The target is a nucleoside 2-deoxyribosyltransferase from Bacillota, an enzyme that transfers deoxyribose between nucleobases. The sequence shown may be one domain of the protein.

Target sequence: MNKSIFLICPVRNATEVQKQKMEKHISKIESQGHTIYYPARDTDQNDGVGYRICTDNLNAMKAADEIHIFWDPSSTGTLFDLGMAFALKKKLKIVNFEEVEITRSKSFSNMIRHWQNVSVLGDLISAIANSPADDM

The site lies toward the target's C-terminus and includes both helices and loops. The binder is an 89-residue miniprotein with two helices joined by a long acidic loop, and it begins without a reliable pose on the target.

Starting binder: RRRRRRREFLEEVEEILAKQVENYVEFLNEVEEASDSGDPDDPNGDEDFDDDDEDDSEDFREMNRDYIRQLRKLFKIVEKKLRKLNKSN

Predicted complex (target, then binder):
Amino acid sequence: MNKSIFLICPVRNATEVQKQKMEKHISKIESQGHTIYYPARDTDQNDGVGYRICTDNLNAMKAADEIHIFWDPSSTGTLFDLGMAFALKKKLKIVNFEEVEITRSKSFSNMIRHWQNVSVLGDLISAIANSPADDM
Amino acid sequence: RRRRRRREFLEEVEEILAKQVENYVEFLNEVEEASDSGDPDDPNGDEDFDDDDEDDSEDFREMNRDYIRQLRKLFKIVEKKLRKLNKSN
């Protein structure tokens, strides 16, 4: 089944390495027949204030089936969008999972790892419920 | 061939569930052991959460324990399905 995905990611200050990783992920998703909203590509960035950018991203996020995030805690836009996704109760998948550390104190790193785990569980519950129970 | 694909799918799901239970229990224990005051040098520690609300902490722990219970329930369901498939051999 084709899904629509919103990618939370750094835009303005994204490094070339980050862009390459995001573009690889986007290509993979699109090759599977899904759509993925990439704000750097799909939101008009010509906004001297930023209110319309946030509004457009919110509306795109509302329409998405699930959220993927390229985690960069130094990106304030990423953190802002993460809050919106949380309020909308969206499923979360972390693109650069290996870069998200477990911390000793509560943190957004720990929180998004848990959020992804809950999202994976939801998918597994659905897959098990839809599998053949017994041929007998 | 159809039974083999079904068995392999369920075995893969069982492995994922077992791994997730281990990771999730470990994660929850590490988070519960973490001090609310946090490491003063941790830039995300104190800014992430308030530490004054004991009811919110218990709600958080109960929510996470419920997810662990759901994982274990799913594991038992998958195990039962696998036993039925193995008996049909």
């Amino acid at each position: 089944m084709n899904k629509s995905i919103f990618l939370i990611c750094p835009v303005r200050n994204a490094t070339e390495v980050q862009k390459q990783k995001m573009e690889k992920h986007i290509s993979k998703i699109e090759s599977q027949g899904h759509t993925i909203y990439y704000p750097a590509r799909d939101t008009d960035q010509n906004d001297g204030v930023g209110y319309r950018i946030c509004t457009d991203n919110l509306n795109a996020m509302k329409a998405a089936d699930e959220i993927h995030i390229f985690w960069d805690p130094s990106s304030t836009g990423t953190l802002f969008d993460l809050g919106m996704a949380f309020a909308l109760k969206k499923k979360l998948k972390i693109v650069n999972f290996e870069e998200v550390e477990i911390t000793r104190s509560k943190s957004f790193s720990n929180m998004i790892r848990h959020w992804q785990n809950v999202s994976v569980l939801g998918d597994l519950i659905s897959a098990i419920a839809n599998s053949p129970a017994d041929d007998m | 061939r159809r039974r083999r694909r079904r068995r392999e799918f369920l075995e893969e799901v069982e492995e994922i569930l077992a791994k997730q239970v281990e990771n999730y229990v470990e994660f929850l224990n590490e988070v519960e052991e973490a001090s609310d005051s946090g490491d003063p040098d941790d830039p995300n520690g104190d800014e992430d959460f308030d530490d004054d609300d004991e009811d919110d902490s218990e709600d958080f722990r109960e929510m996470n324990r419920d997810y662990i219970r759901q994982l274990r329930k799913l594991f038992k369901i998958v195990e039962k399905k696998l036993r039925k498939l193995n008996k049909s051999n």

Nothing here has been tested in the laboratory: the structures and all changes in binding are computed. Each step mutates the working design, meaning the best one so far, and is compared with it.

## Step 1

Q: E30→D shortens an acidic side chain in the binder's first helix, and I77→N makes a position in the second helix polar. Neither has contacts that can be assigned yet. What happens?

A: The pair is predicted to impair binding and is dropped. The pose remains uncertain, so contacts cannot explain why.

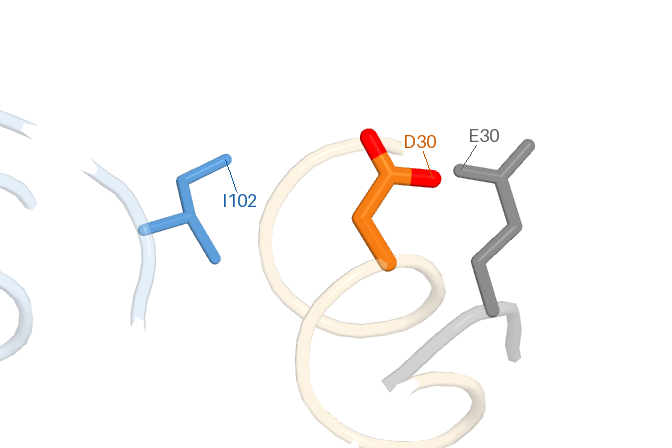
E30→D near target I102, with the old binder laid onto the new pose; the old side chain is gray, the new one orange and target residues blue. Dashes in these pictures mark polar contacts in a single prediction; a bond that most other predictions lack is treated as absent in the text.

## Step 2

Q: Y24→W enlarges a ring in the first helix, D50→E lengthens a loop residue, and L74→V shortens a side chain in the second helix. How does the unplaced binder respond?

A: Together they are predicted to impair binding, and the start is kept. With still no dependable pose, the cause is unclear.

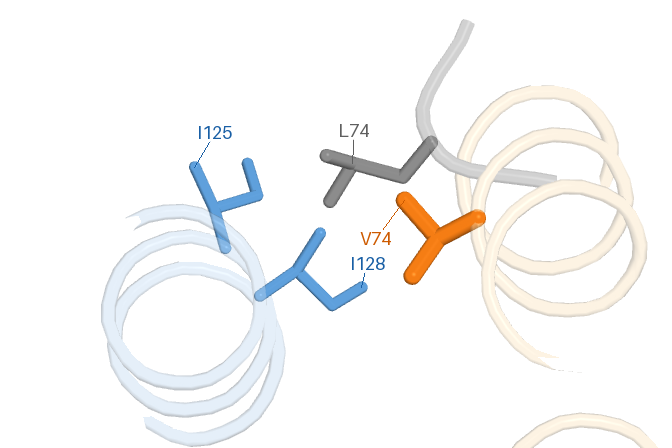
L74→V beside target I125 and I128.

## Step 3

Q: What if L74→V comes instead with D48→S, which removes a charge from the binder's loop?

A: This too is predicted to impair binding and is discarded. No clear pose emerges. Valine is common to this step and the previous one, but is not tested alone.

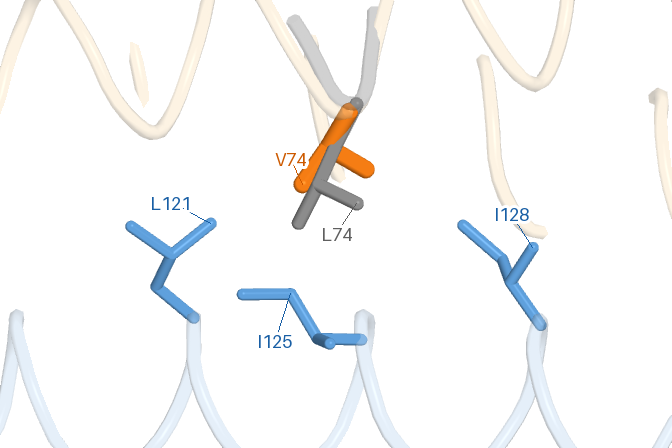
L74→V with target L121, I125 and I128.

## Step 4

Q: Two phenylalanines in the first helix have no assignable contacts. F9→Y adds a hydroxyl to one, and F27→T makes the other small and polar. What follows?

A: The mutations are predicted to improve binding greatly, and both enter the working design. The binder now has a defined pose. Y9 hydrogen-bonds to the backbone of target A127 and lies against A127, S131 and P132, while T27 only grazes target I102 and R113. Tyrosine's hydroxyl may help fix the helix in place, although losing the ring at 27 could matter too.

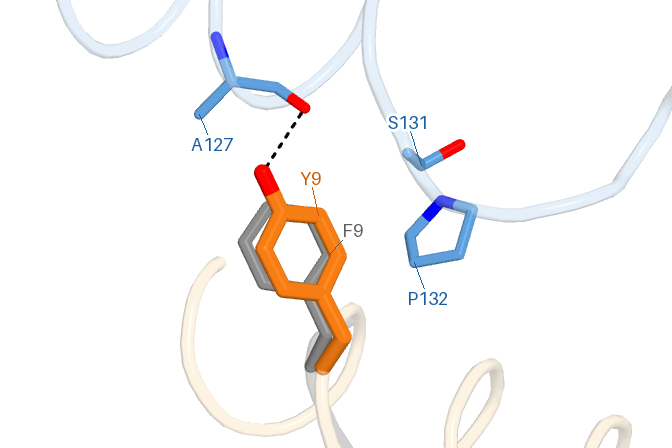
F9→Y with target A127, S131 and P132, the old binder laid onto the new pose.

## Step 5

Q: N44→D, D51→A and D56→L all fall in the binder's loop. N44 has no lasting contact, and D51 forms a salt bridge with target K106. D56 hydrogen-bonds to the backbones of target R104 and K106 and rests against S105 and K106. What is the effect?

A: The set is predicted to impair binding and is rejected. D44 and A51 make no lasting contact, and L56 merely brushes target R104 and K106. Binder F49 also loses its packing against target K106, S107 and F108. The aspartates probably help hold the loop against this basic stretch.

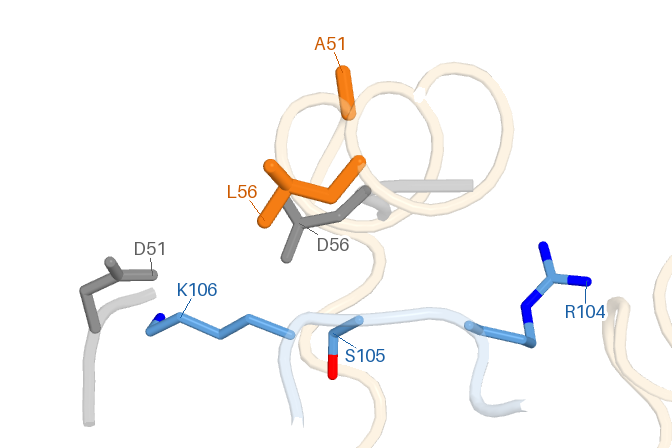
D56→L and D51→A with target R104, S105 and K106.

## Step 6

Q: R6→K changes a first-helix residue lying against target P132 and A133. R1→S and N23→S replace residues with no persistent contact. How does this combination fare?

A: It is predicted to improve binding, and all three mutations are carried forward. K6 lies against target P132 and D134, whose negative charge suits a lysine, while the serines stay out of contact. Yet salt bridges from binder D51 to target K106 and binder K81 to target D134 disappear, so the contacts do not fully explain the gain.

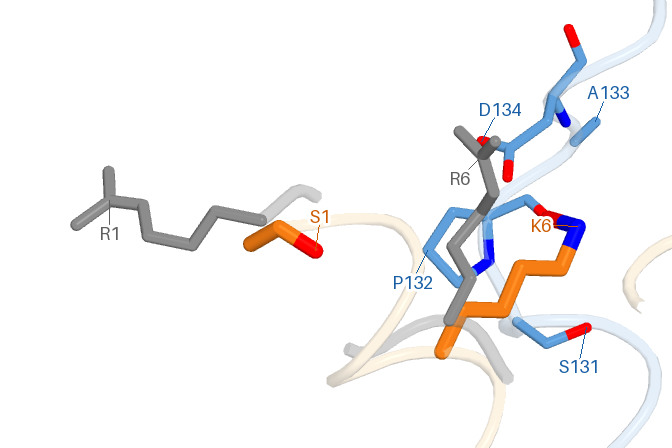
R6→K and R1→S with target S131, P132, A133 and D134.

## Step 7

Q: L17, in the first helix, touches target L124. Y67, in the second, sits against target N117 and L121. What do L17→Q and Y67→V do?

A: They are predicted to impair binding severely and are not kept. The binder no longer has a reliable pose. Putting an amide beside a leucine and removing a broad ring could each weaken the hydrophobic interface.

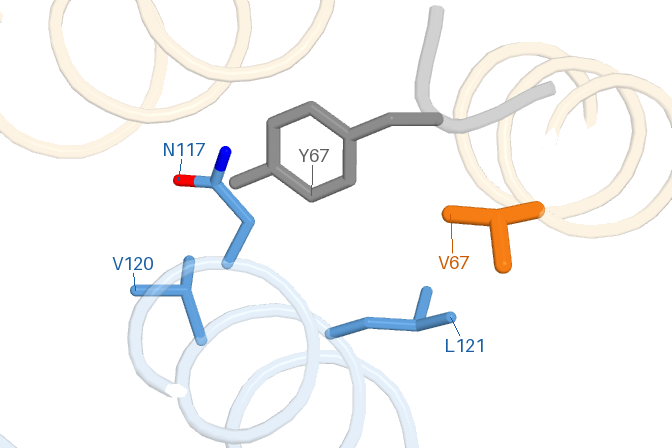
Y67→V with target N117, V120 and L121.

## Step 8

Q: What about Y67→W alone, offering a larger ring to target N117 and L121?

A: This single mutation is predicted to impair binding greatly, so tyrosine stays. The pose again becomes uncertain. Being aromatic is evidently not enough, and the indole may be too large or differently shaped for the space.

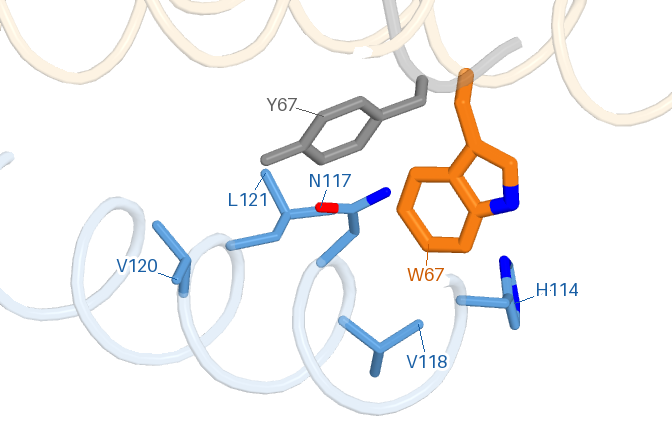
Y67→W among target H114, N117, V118, V120 and L121.

## Step 9

Q: Loop residue D48 has no lasting contact, while F60, in the second helix, rests on target I102 and N110. What comes of D48→Y with F60→W?

A: Predicted binding is essentially unchanged, and the working design stands. Y48 meets target F108, while W60 keeps I102 but loses N110. The gain and loss may cancel.

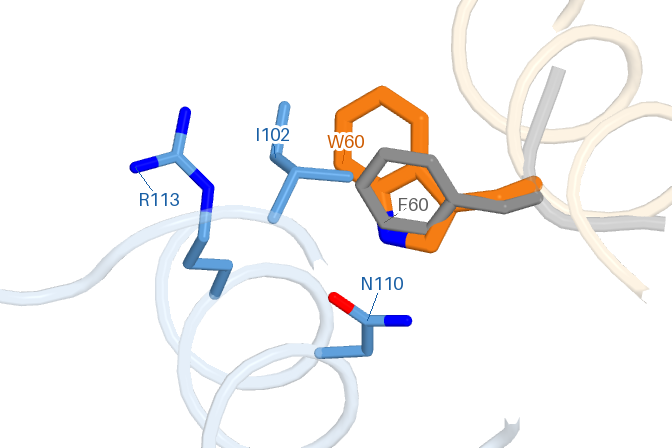
F60→W with target I102, N110 and R113.

## Step 10

Q: K6→M removes a charge next to target P132 and D134. Y67→S takes the ring away from target N117 and L121. How does the binder respond?

A: The pair is predicted to impair binding sharply and is dropped. The pose shifts, S67 makes no stable contact, and M6 lies against target S131 and P132. Binder K81 trades packing on target I128 for a hydrogen bond to S131. Losing the ring is a likely cause, given step 8's sensitivity at 67, but the lost charge may contribute.

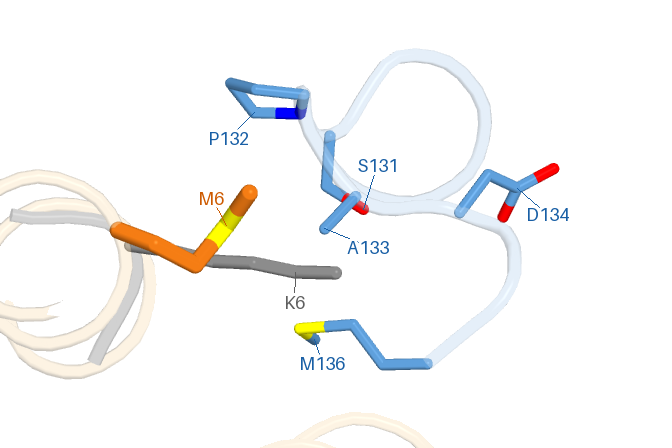
K6→M with target S131, P132, A133, D134 and M136.

## Step 11

Q: K84, near the end of the second helix, has no sustained contact with the target. What does reversing its charge with K84→E do?

A: It is predicted to leave binding about the same and is not adopted. E84 also makes no sustained contact, which probably explains the indifference.

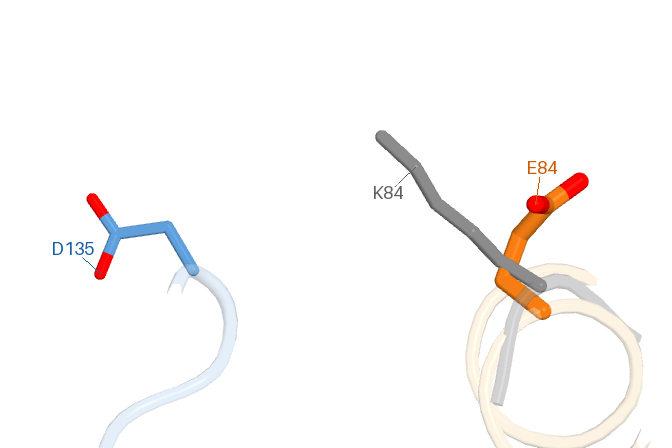
K84→E near target D135.

## Step 12

Q: E47→K and D48→R make two loop residues positive, neither of them in regular contact with the target. L74→I reshapes a side chain lying on target I125 and I128. What results?

A: The three are predicted to impair binding greatly and are discarded. No trustworthy pose remains. The new charges may repel target R104 and K106, or isoleucine's branching near the backbone may spoil the fit at 74.

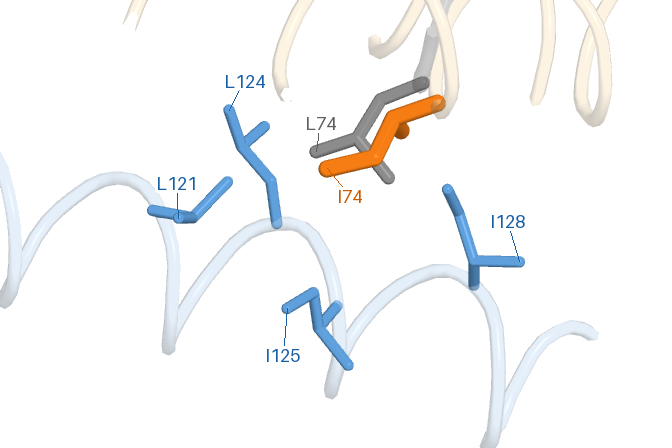
L74→I with target L121, L124, I125 and I128.

## Step 13

Q: D56→L replaces the loop residue that hydrogen-bonds to target R104 and K106 and touches S105. V78→F enlarges a second-helix residue resting on target I128. What is the outcome?

A: These mutations are predicted to impair binding heavily, and neither is retained. The binder's placement becomes uncertain. As in step 5, leucine may disturb the polar pairing of the loops, while phenylalanine may crowd target I128.

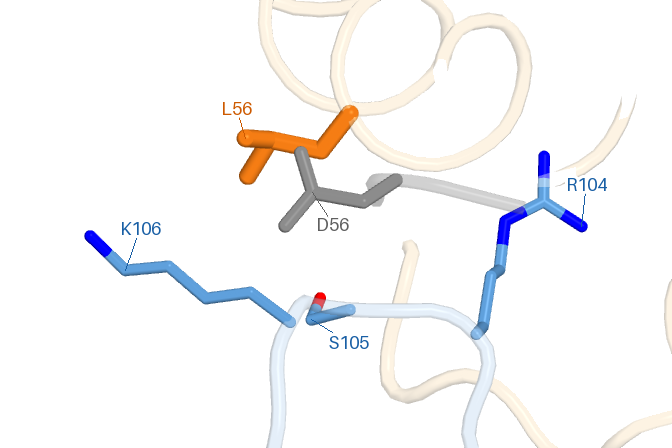
D56→L with target R104, S105 and K106.

## Step 14

Q: L17→I keeps the size of the side chain against target L124 but moves its branch. What does that do?

A: The mutation is predicted to improve binding and joins the working design. I17 still touches target L124, and binder L74 now reaches it too. Isoleucine's shape seems to let both helices close around that leucine. Since the mutation comes alone, the gain belongs to it.

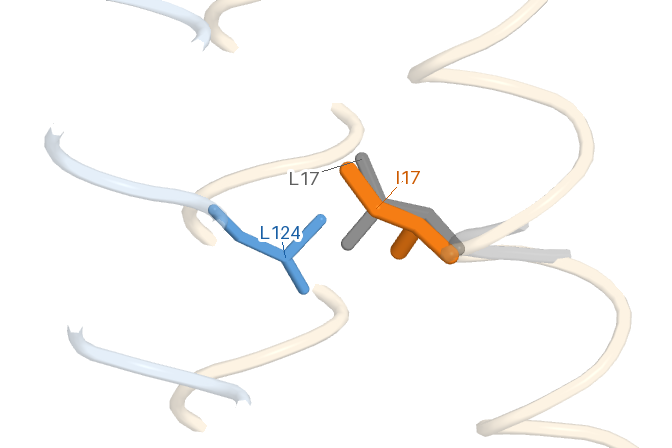
L17→I beside target L124.

## Step 15

Q: S57, at the start of the second helix, lies against target R104 and shares a backbone hydrogen bond with it. What happens with S57→I?

A: No real change in binding is predicted, so serine stays. I57 preserves both interactions, and binder D53 gains a hydrogen bond to target S105. A bond between backbones can plausibly survive quite different side chains.

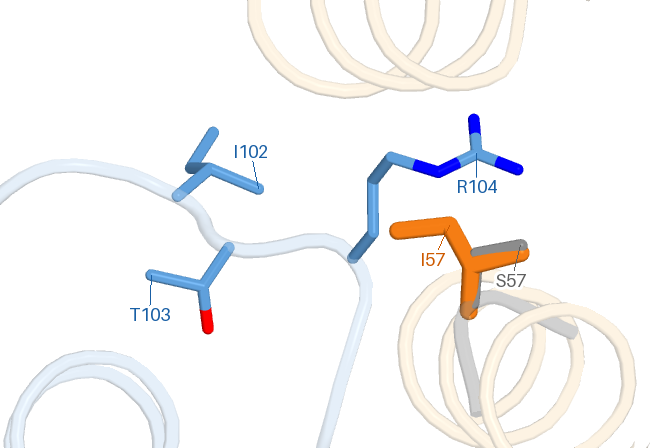
S57→I with target I102, T103 and R104.

## Step 16

Q: Now S57→I comes with R2→K and D53→T. R2, in the first helix, has no lasting contact, and loop residue D53 just skims target R104. How do they fare together?

A: Binding is predicted to stay about level, and none is kept. K2 meets target D134, while T53 and I57 lie against target R104, which gains a salt bridge from binder E54. However, I57 lacks the backbone hydrogen bond, and binder K6 leaves target P132. These exchanges appear to balance.

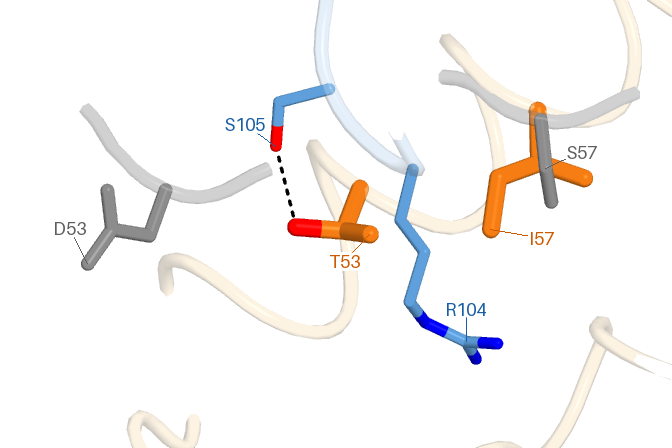
S57→I and D53→T with target R104 and S105.

## Step 17

Q: Y24, in the first helix, rests against target N117 and hydrogen-bonds to it. F60 covers target I102 and N110. What do Y24→K and F60→A bring?

A: They are predicted to impair binding and are set aside. The pose shifts, with K24 only grazing target F97 and N117, and A60 barely reaching target I102 and T103. Lost ring packing and the lost hydrogen bond are likely reasons, though their shares are unknown.

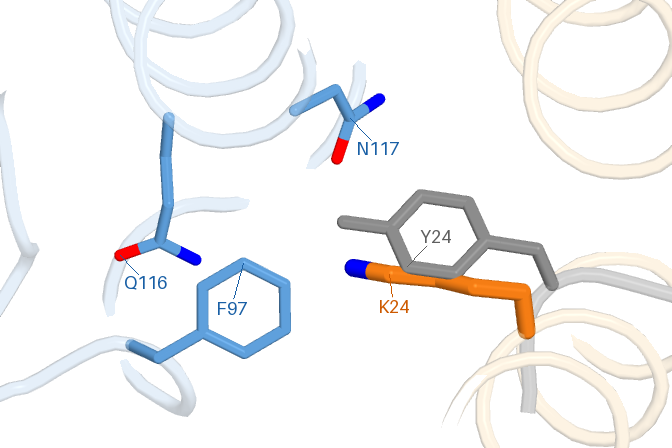
Y24→K with target F97, Q116 and N117.

## Step 18

Q: Y67→F removes just the hydroxyl from the ring against target N117 and L121. R4→E reverses a first-helix charge that has no lasting contact. What follows?

A: The pair is predicted to impair binding, so the working design holds. F67 keeps both neighbors and adds target V120, while E4 stays out of contact. The contacts do not explain the decline. The hydroxyl may suit the polar surroundings of target N117, or the charge reversal may be responsible.

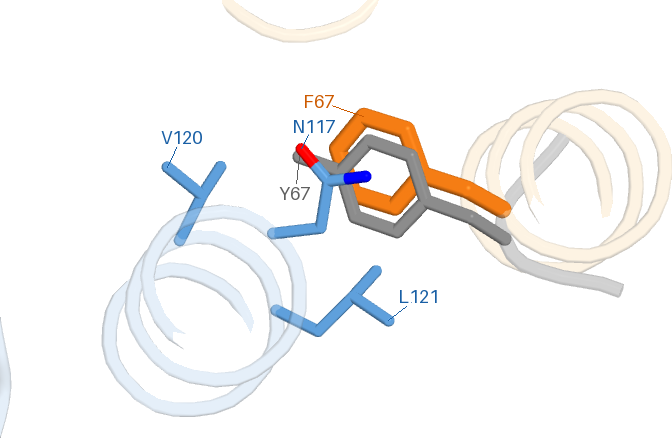
Y67→F with target N117, V120 and L121.

## Step 19

Q: D53→N neutralizes a loop residue that skims target R104. L74→Q puts an amide where leucine meets target L124, I125 and I128. What is the effect?

A: The combination is predicted to impair binding severely and is rejected. No reliable pose is left. Burying a polar group among hydrophobic side chains is the likelier cause, although the mutations are not separated.

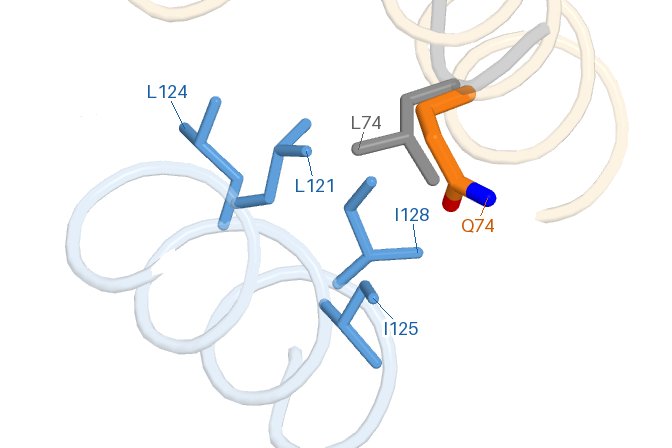
L74→Q with target L121, L124, I125 and I128, the variant laid onto the earlier design's pose.

## The resulting design

The best design is the one from step 14, carrying R1→S, R6→K, F9→Y, L17→I, N23→S and F27→T. It is predicted to bind far better than the start, with a well-defined modelled interface.

Final binder: SRRRRKREYLEEVEEIIAKQVESYVETLNEVEEASDSGDPDDPNGDEDFDDDDEDDSEDFREMNRDYIRQLRKLFKIVEKKLRKLNKSN

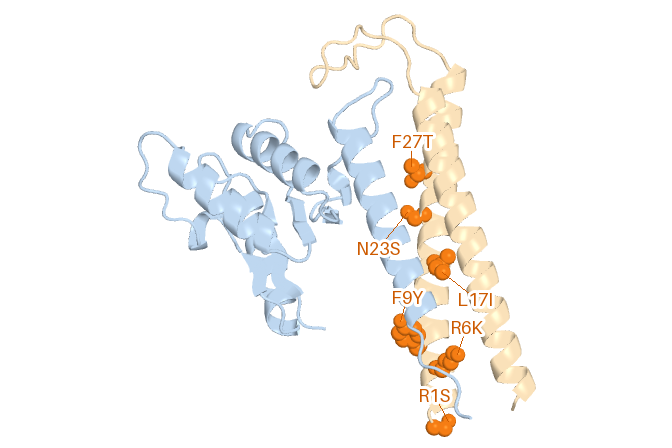
The final complex, with the target pale blue, the binder pale orange and side chains that differ from the start as orange spheres.

## What this target wants

The predictions favor closely fitted hydrophobic side chains along target L121, L124, I125 and I128. The binder supplies I17, L71, L74 and V78, with isoleucine preferred over leucine at 17. They also favor aromatic rings nearby: Y24 and Y67 at target N117, and F60 at target I102 and N110. Every variant replacing Y67 fares worse, though only tryptophan is tested alone.

At one end of the site, the favored design has Y9 hydrogen-bonding to the backbone of target A127, and K6 forming a salt bridge with target D134. At the other, an acidic loop follows target R104 to F108. There, in the final model, binder D51 again pairs with target K106, D56 and S57 bond to the target's backbone, and F49 lies against target K106, S107 and F108.

Judging largely from combined mutations, the predictions argue against polar residues at binder positions 17 and 74, extra bulk at 67 or 78, and loss of the rings at 24, 60 and 67. They also disfavor leucine at 56 and added positive charge in the loop. Positions 57 and 84 appear more tolerant.